# Side-chain changes in a minibinder against a Bacillales methyltransferase

The target was a methyltransferase from Bacillales, or possibly one domain of it. Its binding site comprised a strand with exposed backbone, neighbouring hydrophobic side chains, a helix and its following turn, and a loop rich in aromatic residues.

Target sequence: MIEFGCGDGNQLKYMNYPNYLGMDISSTSIDICSKMFEKDEAKSFLLYNPKYFINNGYFTSDLVVCLDVLYHITNEDDFWKTLDDIFSCKASFIILYTRITKPEEFVHGIPTIQDRDILNCLSKYEDYKITEIIEQKYIKNCQEQVLLS

Starting sequence of the 87-residue minibinder: GWEEVYDGGGLVDVEERVLEDSLDIRVRWPVDEEIISKVLDIVEEFYYKMLKMIRWEDEAIIRFRKSDKEYFKELLSKLVELAEELQ

Predicted starting complex, target first:
């Protein structure tokens, strides 16, 4: 399993994957995870920077997960590189938890949020198809779980 | 503790340590895209051979089982070769 945006790793205390790689842009998150899971030989952590990340085919997994990351990437080049990096892992399944909005409903004026037509963006990756979109019934933020395979 | 294997003088530095159950490599580099790319090309080749990795912007710690001593030595040698080349 490879996770883009592992955060402080609290969610990992309950995970039983045989091989886990967590990535995050925050060095504080990597430090926390490194200490918390120092003795856990199934968990590796990597400071992620889209400008420096290179996958020469060595970062592969059956599952890639990216939760609440994509709409926080305001730089256009970094956004596309992050998507390219997610799909470069050649996972059998990709789980994205992100905002899904139409152009007429894009959020404006929030410095940490950039809405995009994410379903159109995902169409770039022709080896994958969207198998499921799970709508959140009580959330006004248009966050949805997208399953690709 | 860490034992110096190669002092890159602010370029690529390589250290090793022997723990009870593991053999560790620490590689440090300047935040420079070309150098980062070269170091990571070497380290990532060993991704399926290492036990685990922790990687920061300017540093990685790579752990091997003691039974994987030949992969440990191979990675160490390749990192030293790169560090020498950059001088």
């Amino acid at each position: 399993m490879i996770e883009f945006g592992c955060g402080d790793g609290n969610q990992l205390k309950y995970m039983n994957y045989p091989n886990y790689l967590g990535m995050d842009i925050s060095s504080t998150s990597i430090d926390i995870c490194s200490k918390m899971f120092e003795k856990d030989e199934a968990k590796s952590f990597l400071l992620y920077n889209p400008k420096y990340f290179i996958n020469n085919g060595y970062f592969t997994s059956d599952l890639v997960v990216c939760l609440d990351v994509l709409y926080h990437i305001t730089n256009e080049d970094d956004f596309w590189k992050t998507l390219d990096d997610i799909f470069s892992c050649k996972a059998s399944f990709i789980i994205l938890y992100t905002r899904i909005t139409k152009p007429e409903e894009f959020v404006h004026g929030i410095p940490t949020i950039q809405d995009r037509d994410i379903l159109n963006c995902l169409s770039k990756y022709e080896d994958y198809k969207i198998t499921e979109i799970i709508e959140q019934k009580y959330i006004k933020n248009c966050q949805e779980q997208v399953l690709l395979s | 503790g860490w034992e110096e294997v190669y002092d890159g003088g602010g370029l690529v530095d390589v250290e090793e340590r022997v723990l009870e159950d593991s053999l560790d490599i620490r590689v440090r580099w300047p935040v420079d895209e070309e150098i980062i790319s070269k170091v990571l090309d070497i380290v990532e080749e060993f991704y399926y051979k290492m036990l685990k990795m922790i990687r920061w912007e300017d540093e990685a710690i790579i752990r091997f089982r003691k039974s994987d001593k030949e992969y440990f030595k191979e990675l160490l040698s390749k990192l030293v070769e790169l560090a020498e080349e950059l001088q």

Each mutant carried one change and was compared with the baseline, the best design up to that point. All structures and effects described here were computed, and none was confirmed by experiment.

## Y to K at position 48

Changing Y to K at position 48 enhanced predicted binding. In the binder's first helix, the tyrosine had rested against target Y58 and hydrogen-bonded to its backbone and to target T60. Lysine kept only a bond to T60, while binder M53 gained contact with target L46. A flexible side chain may have let the interface settle more comfortably. This mutant became the baseline.

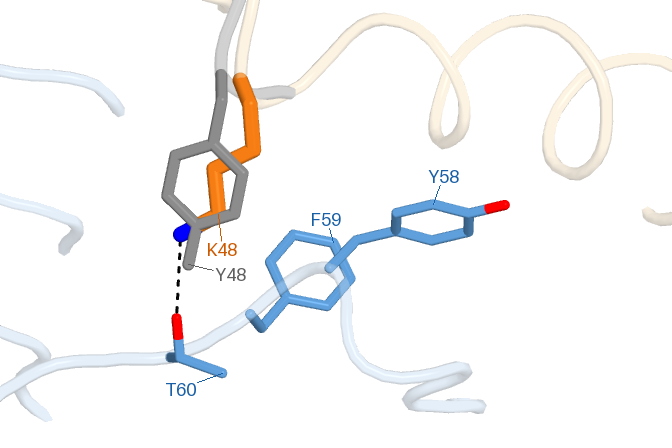
Y to K at position 48 beside target Y58, F59 and T60, with the old side chain in gray, the new one in orange and target residues in blue. Here and below, any dashes link polar atoms that lie close in one sampled model; the text follows the consensus of the predictions, so the two can differ.

## K to R at position 52

Modelled binding held with K to R at position 52. From the binder's interface strand, lysine had hydrogen-bonded to the backbone of target F37, D40 and K43 and touched E41. Arginine bonded to the backbone of F37 and E38 instead, suggesting that either long, positive side chain could serve the carbonyls at the end of the target helix. Lysine was retained.

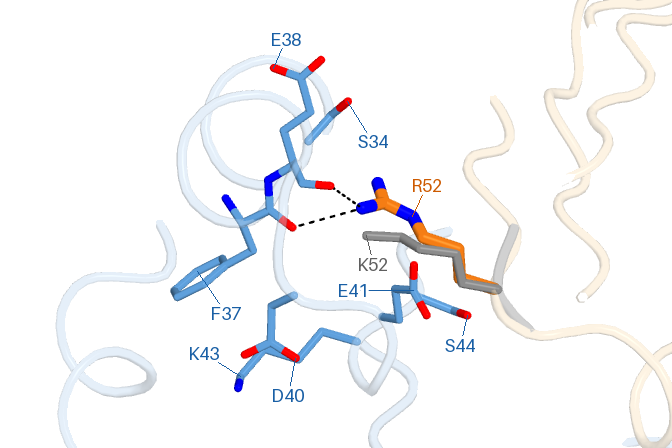
K to R at position 52, with target F37, E38, D40, E41 and K43.

## Y to R at position 47

Y to R at position 47 was predicted to leave the binder far less potent at binding than the baseline. This helix tyrosine had lain against target L21, Y58 and F59. The mutant could not be placed reliably, so its contacts were unknown, but a charged group probably suited that hydrophobic patch poorly. The change was discarded.

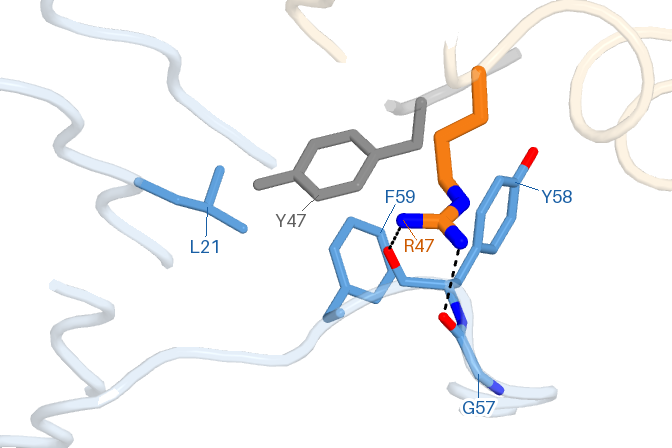
Y to R at position 47, with target L21, G57, Y58 and F59.

## E to L at position 45

Set against the baseline, the mutant with E to L at position 45 was an equivalent binder in the predictions. Leucine met target Y58 from the helix, as glutamate had, and binder M53 lost contact with target L46. Added hydrophobicity brought no apparent benefit, and glutamate stayed.

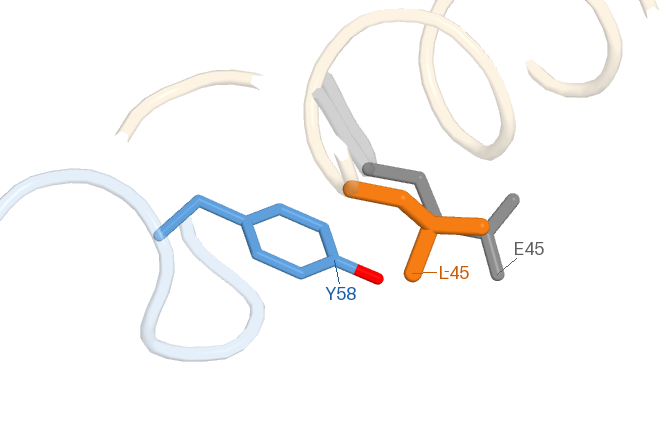
E to L at position 45, with target Y58.

## E to M at position 45

By the model's reckoning, E to M at position 45 gave as good a binder as the baseline. Methionine also leaned on target Y58, suggesting that this contact did not require a charge. The baseline was unchanged.

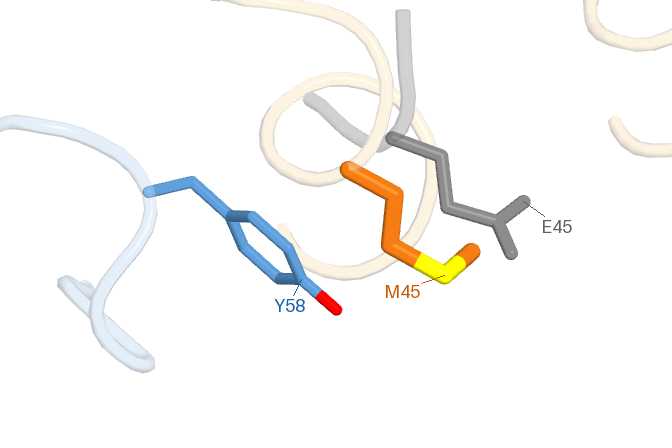
E to M at position 45, with target Y58.

## Y to L at position 47

The expected effect of Y to L at position 47 was weaker binding. Leucine preserved the contacts with target Y58 and F59 but no longer reached L21. Hydrophobicity alone therefore seemed insufficient, and the longer aromatic side chain may have been needed to span the patch. Tyrosine was kept.

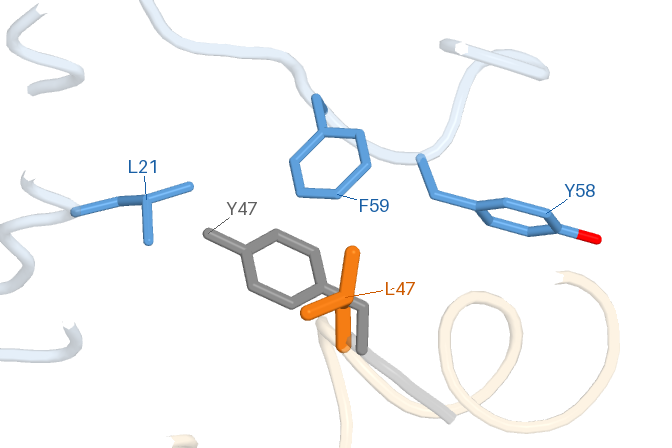
Y to L at position 47, with target L21, Y58 and F59.

## K to L at position 52

Changing K to L at position 52 greatly impaired predicted binding. No dependable bound arrangement emerged for the mutant. A leucine side chain cannot donate the hydrogen bonds that lysine made to the backbone of target F37, D40 and K43, which plausibly explained the loss. The change was dropped.

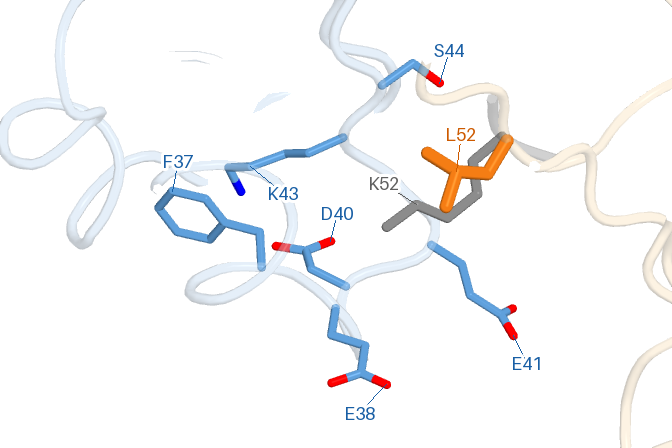
K to L at position 52, overlaid on the baseline's pose, with target F37, D40, E41 and K43.

## K to W at position 52

Computed binding worsened sharply with K to W at position 52, and the binder's placement was again uncertain. Tryptophan has a hydrogen-bond donor, but its bulky, neutral ring probably could not replace lysine's ammonium group among the target's carbonyls. Lysine remained.

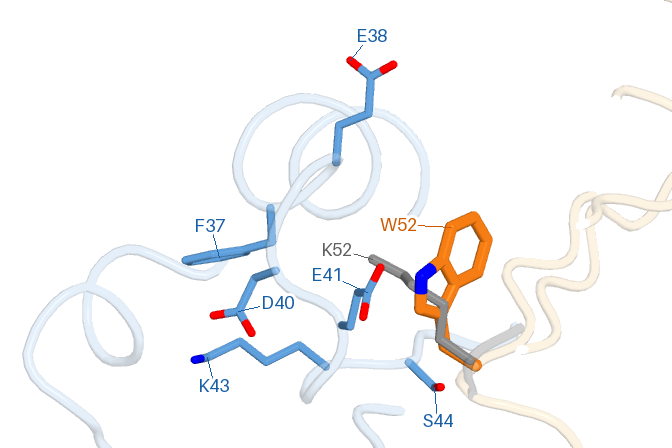
K to W at position 52, overlaid on the baseline's pose, with target F37, D40, E41 and K43.

## L to S at position 51

L to S at position 51 was predicted to leave the binder about as potent at binding as the baseline. On the binder strand, leucine's packing against target E41 gave way to a hydrogen bond from serine to the same residue. The two interactions may have been of similar worth, and the change was not carried forward.

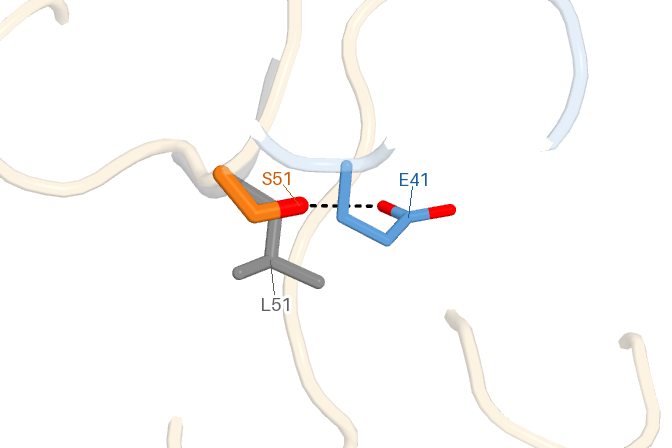
L to S at position 51, with target E41.

## S to I at position 37

Compared with the baseline, the mutant with S to I at position 37 was a stronger predicted binder. Serine had made no consistent contact with the target, whereas isoleucine reached from the helix to target I54. The larger, nonpolar side chain probably extended the hydrophobic contact with the target loop. This mutant, which also carried K48, became the baseline.

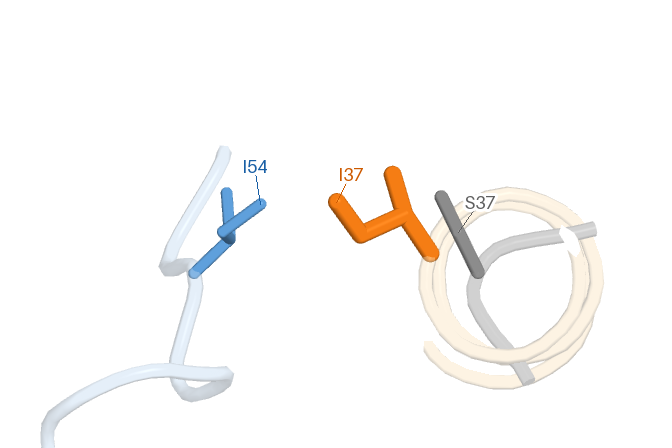
S to I at position 37, with target I54.

## R to V at position 55

According to the model, R to V at position 55 produced a far stronger binder than the baseline. Both residues made backbone hydrogen bonds with target F45 and L47 and lay against L46, so the local contacts did not explain the gain. Valine favors strand conformations and may have steadied the pairing between the binder and target strands.

Elsewhere, binder I37 moved from target I54 to Y52, binder L40 also met Y52, and binder E44 reached target N55, while binder M53 lost contact with target L46. Valine joined I37 and K48 in the baseline.

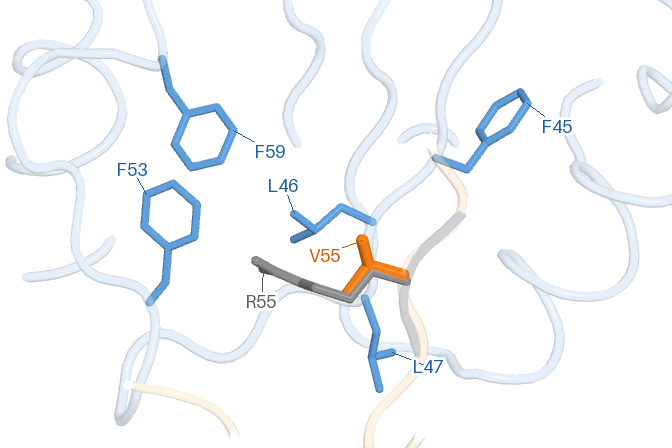
R to V at position 55, with target F45, L46, L47, F53 and F59.

## Y to Q at position 47

The predicted effect of Y to Q at position 47 was that binding weakened. In this baseline the tyrosine touched target L21 and F59, and glutamine kept only F59. As with leucine, the poorer outcome accompanied the loss of L21, consistent with a need to bridge the patch. Tyrosine again stayed.

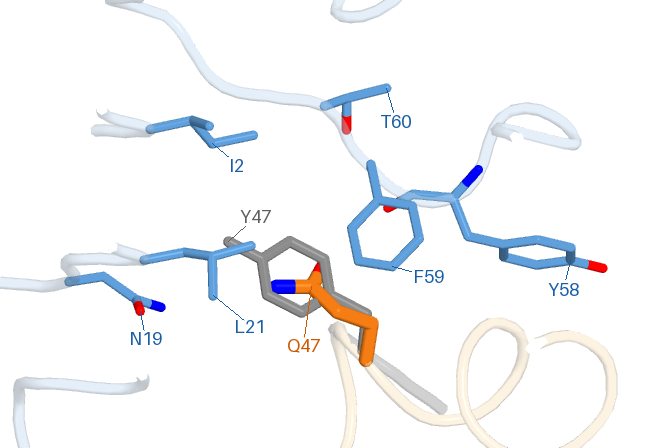
Y to Q at position 47, with target L21, Y58, F59 and their neighbours.

## E to N at position 45

Changing E to N at position 45 had no net effect on modelled binding. The shorter, neutral asparagine maintained glutamate's contact with target Y58, further suggesting a tolerant position. It was not adopted.

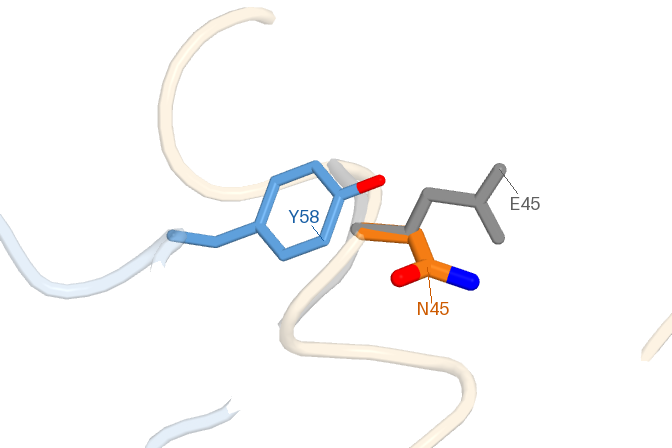
E to N at position 45, with target Y58.

## E to Y at position 44

Predicted binding held steady with E to Y at position 44. From the helix, glutamate had nestled against target N55, N56, Y58 and F59, hydrogen-bonding to the N56 side chain and the backbone of N56, G57 and Y58. Tyrosine gave up those bonds and packed against target L46, Y58 and F59.

Binder I37 regained target I54, and binder D41 touched and hydrogen-bonded to target Y58. Meanwhile, binder L40, K48 and M53 lost packing against target Y52, T60 and L21, respectively. The gains and losses appeared to cancel, and glutamate was retained.

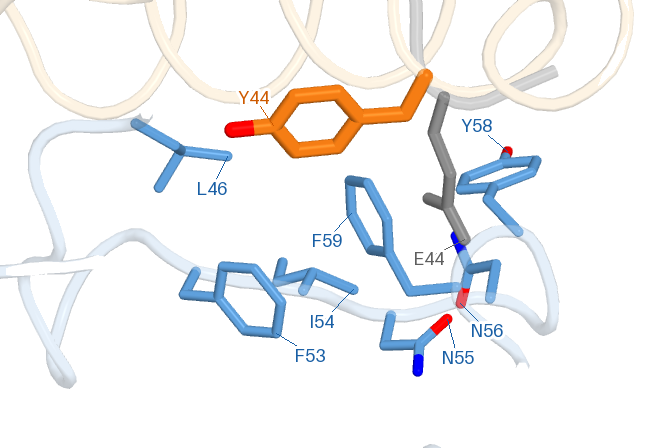
E to Y at position 44, with target L46, N55, N56, Y58 and F59.

## E to F at position 57

E to F at position 57 left the binder's computed binding strength level with the baseline's. In the binder loop after the strand, glutamate had touched target L47, and phenylalanine reached both L47 and Y52. The contacts did not reveal why the extra packing brought no advantage. The change was set aside.

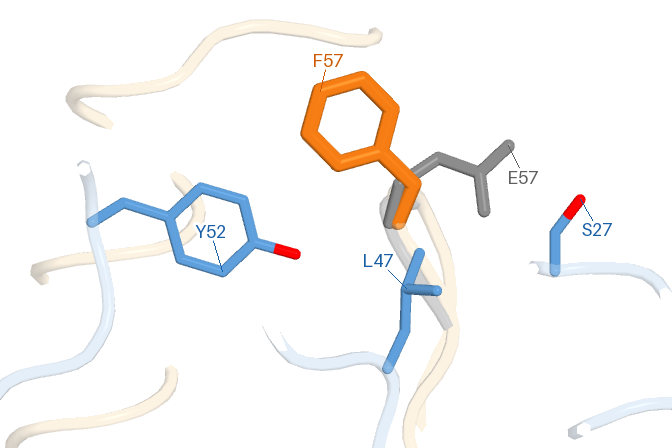
E to F at position 57, with target S27, L47 and Y52.

## W to F at position 56

Set against the baseline, the mutant with W to F at position 56 was predicted to be an equivalent binder. The loop tryptophan had rested on target I30 and hydrogen-bonded to D31. Phenylalanine touched both without that bond, which suggested that an aromatic ring was sufficient. Tryptophan was kept.

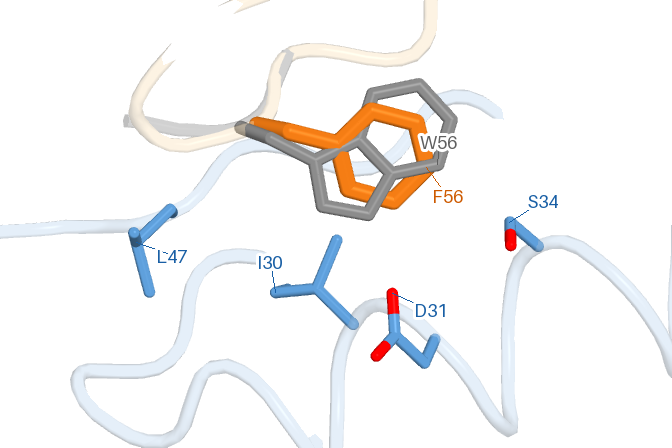
W to F at position 56, with target I30, D31, S34 and L47.

## The resulting design and its interface

The best design overall combined Y to K at position 48, S to I at position 37 and R to V at position 55. It was predicted to bind far better than the start, and its interface was modelled with confidence.

Final sequence: GWEEVYDGGGLVDVEERVLEDSLDIRVRWPVDEEIIIKVLDIVEEFYKKMLKMIVWEDEAIIRFRKSDKEYFKELLSKLVELAEELQ

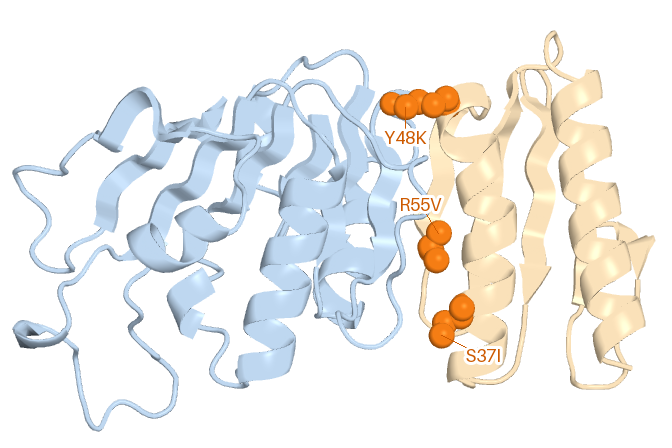
The final complex, with the target in pale blue, the binder in pale orange and the side chains that differ from the start as orange spheres.

The predictions favored a binder strand paired with target F45 and L47 through the backbone of positions 53 and 55, with valine much preferred to arginine at 55. Position 52 called for a long, positive hydrogen-bond donor, lysine or arginine, facing the target backbone around F37. On the binder helix, they favored tyrosine at 47 to bridge target L21 and F59, lysine over tyrosine at 48 beside target T60, and nonpolar isoleucine over serine at 37 near target Y52 and I54.

Binder positions 44, 45, 51, 56 and 57 also touched the target but accepted the replacements tried without clear gain or loss. The choices to avoid, according to the predictions, were hydrophobic residues at position 52 and non-aromatic residues at position 47, above all the charged arginine.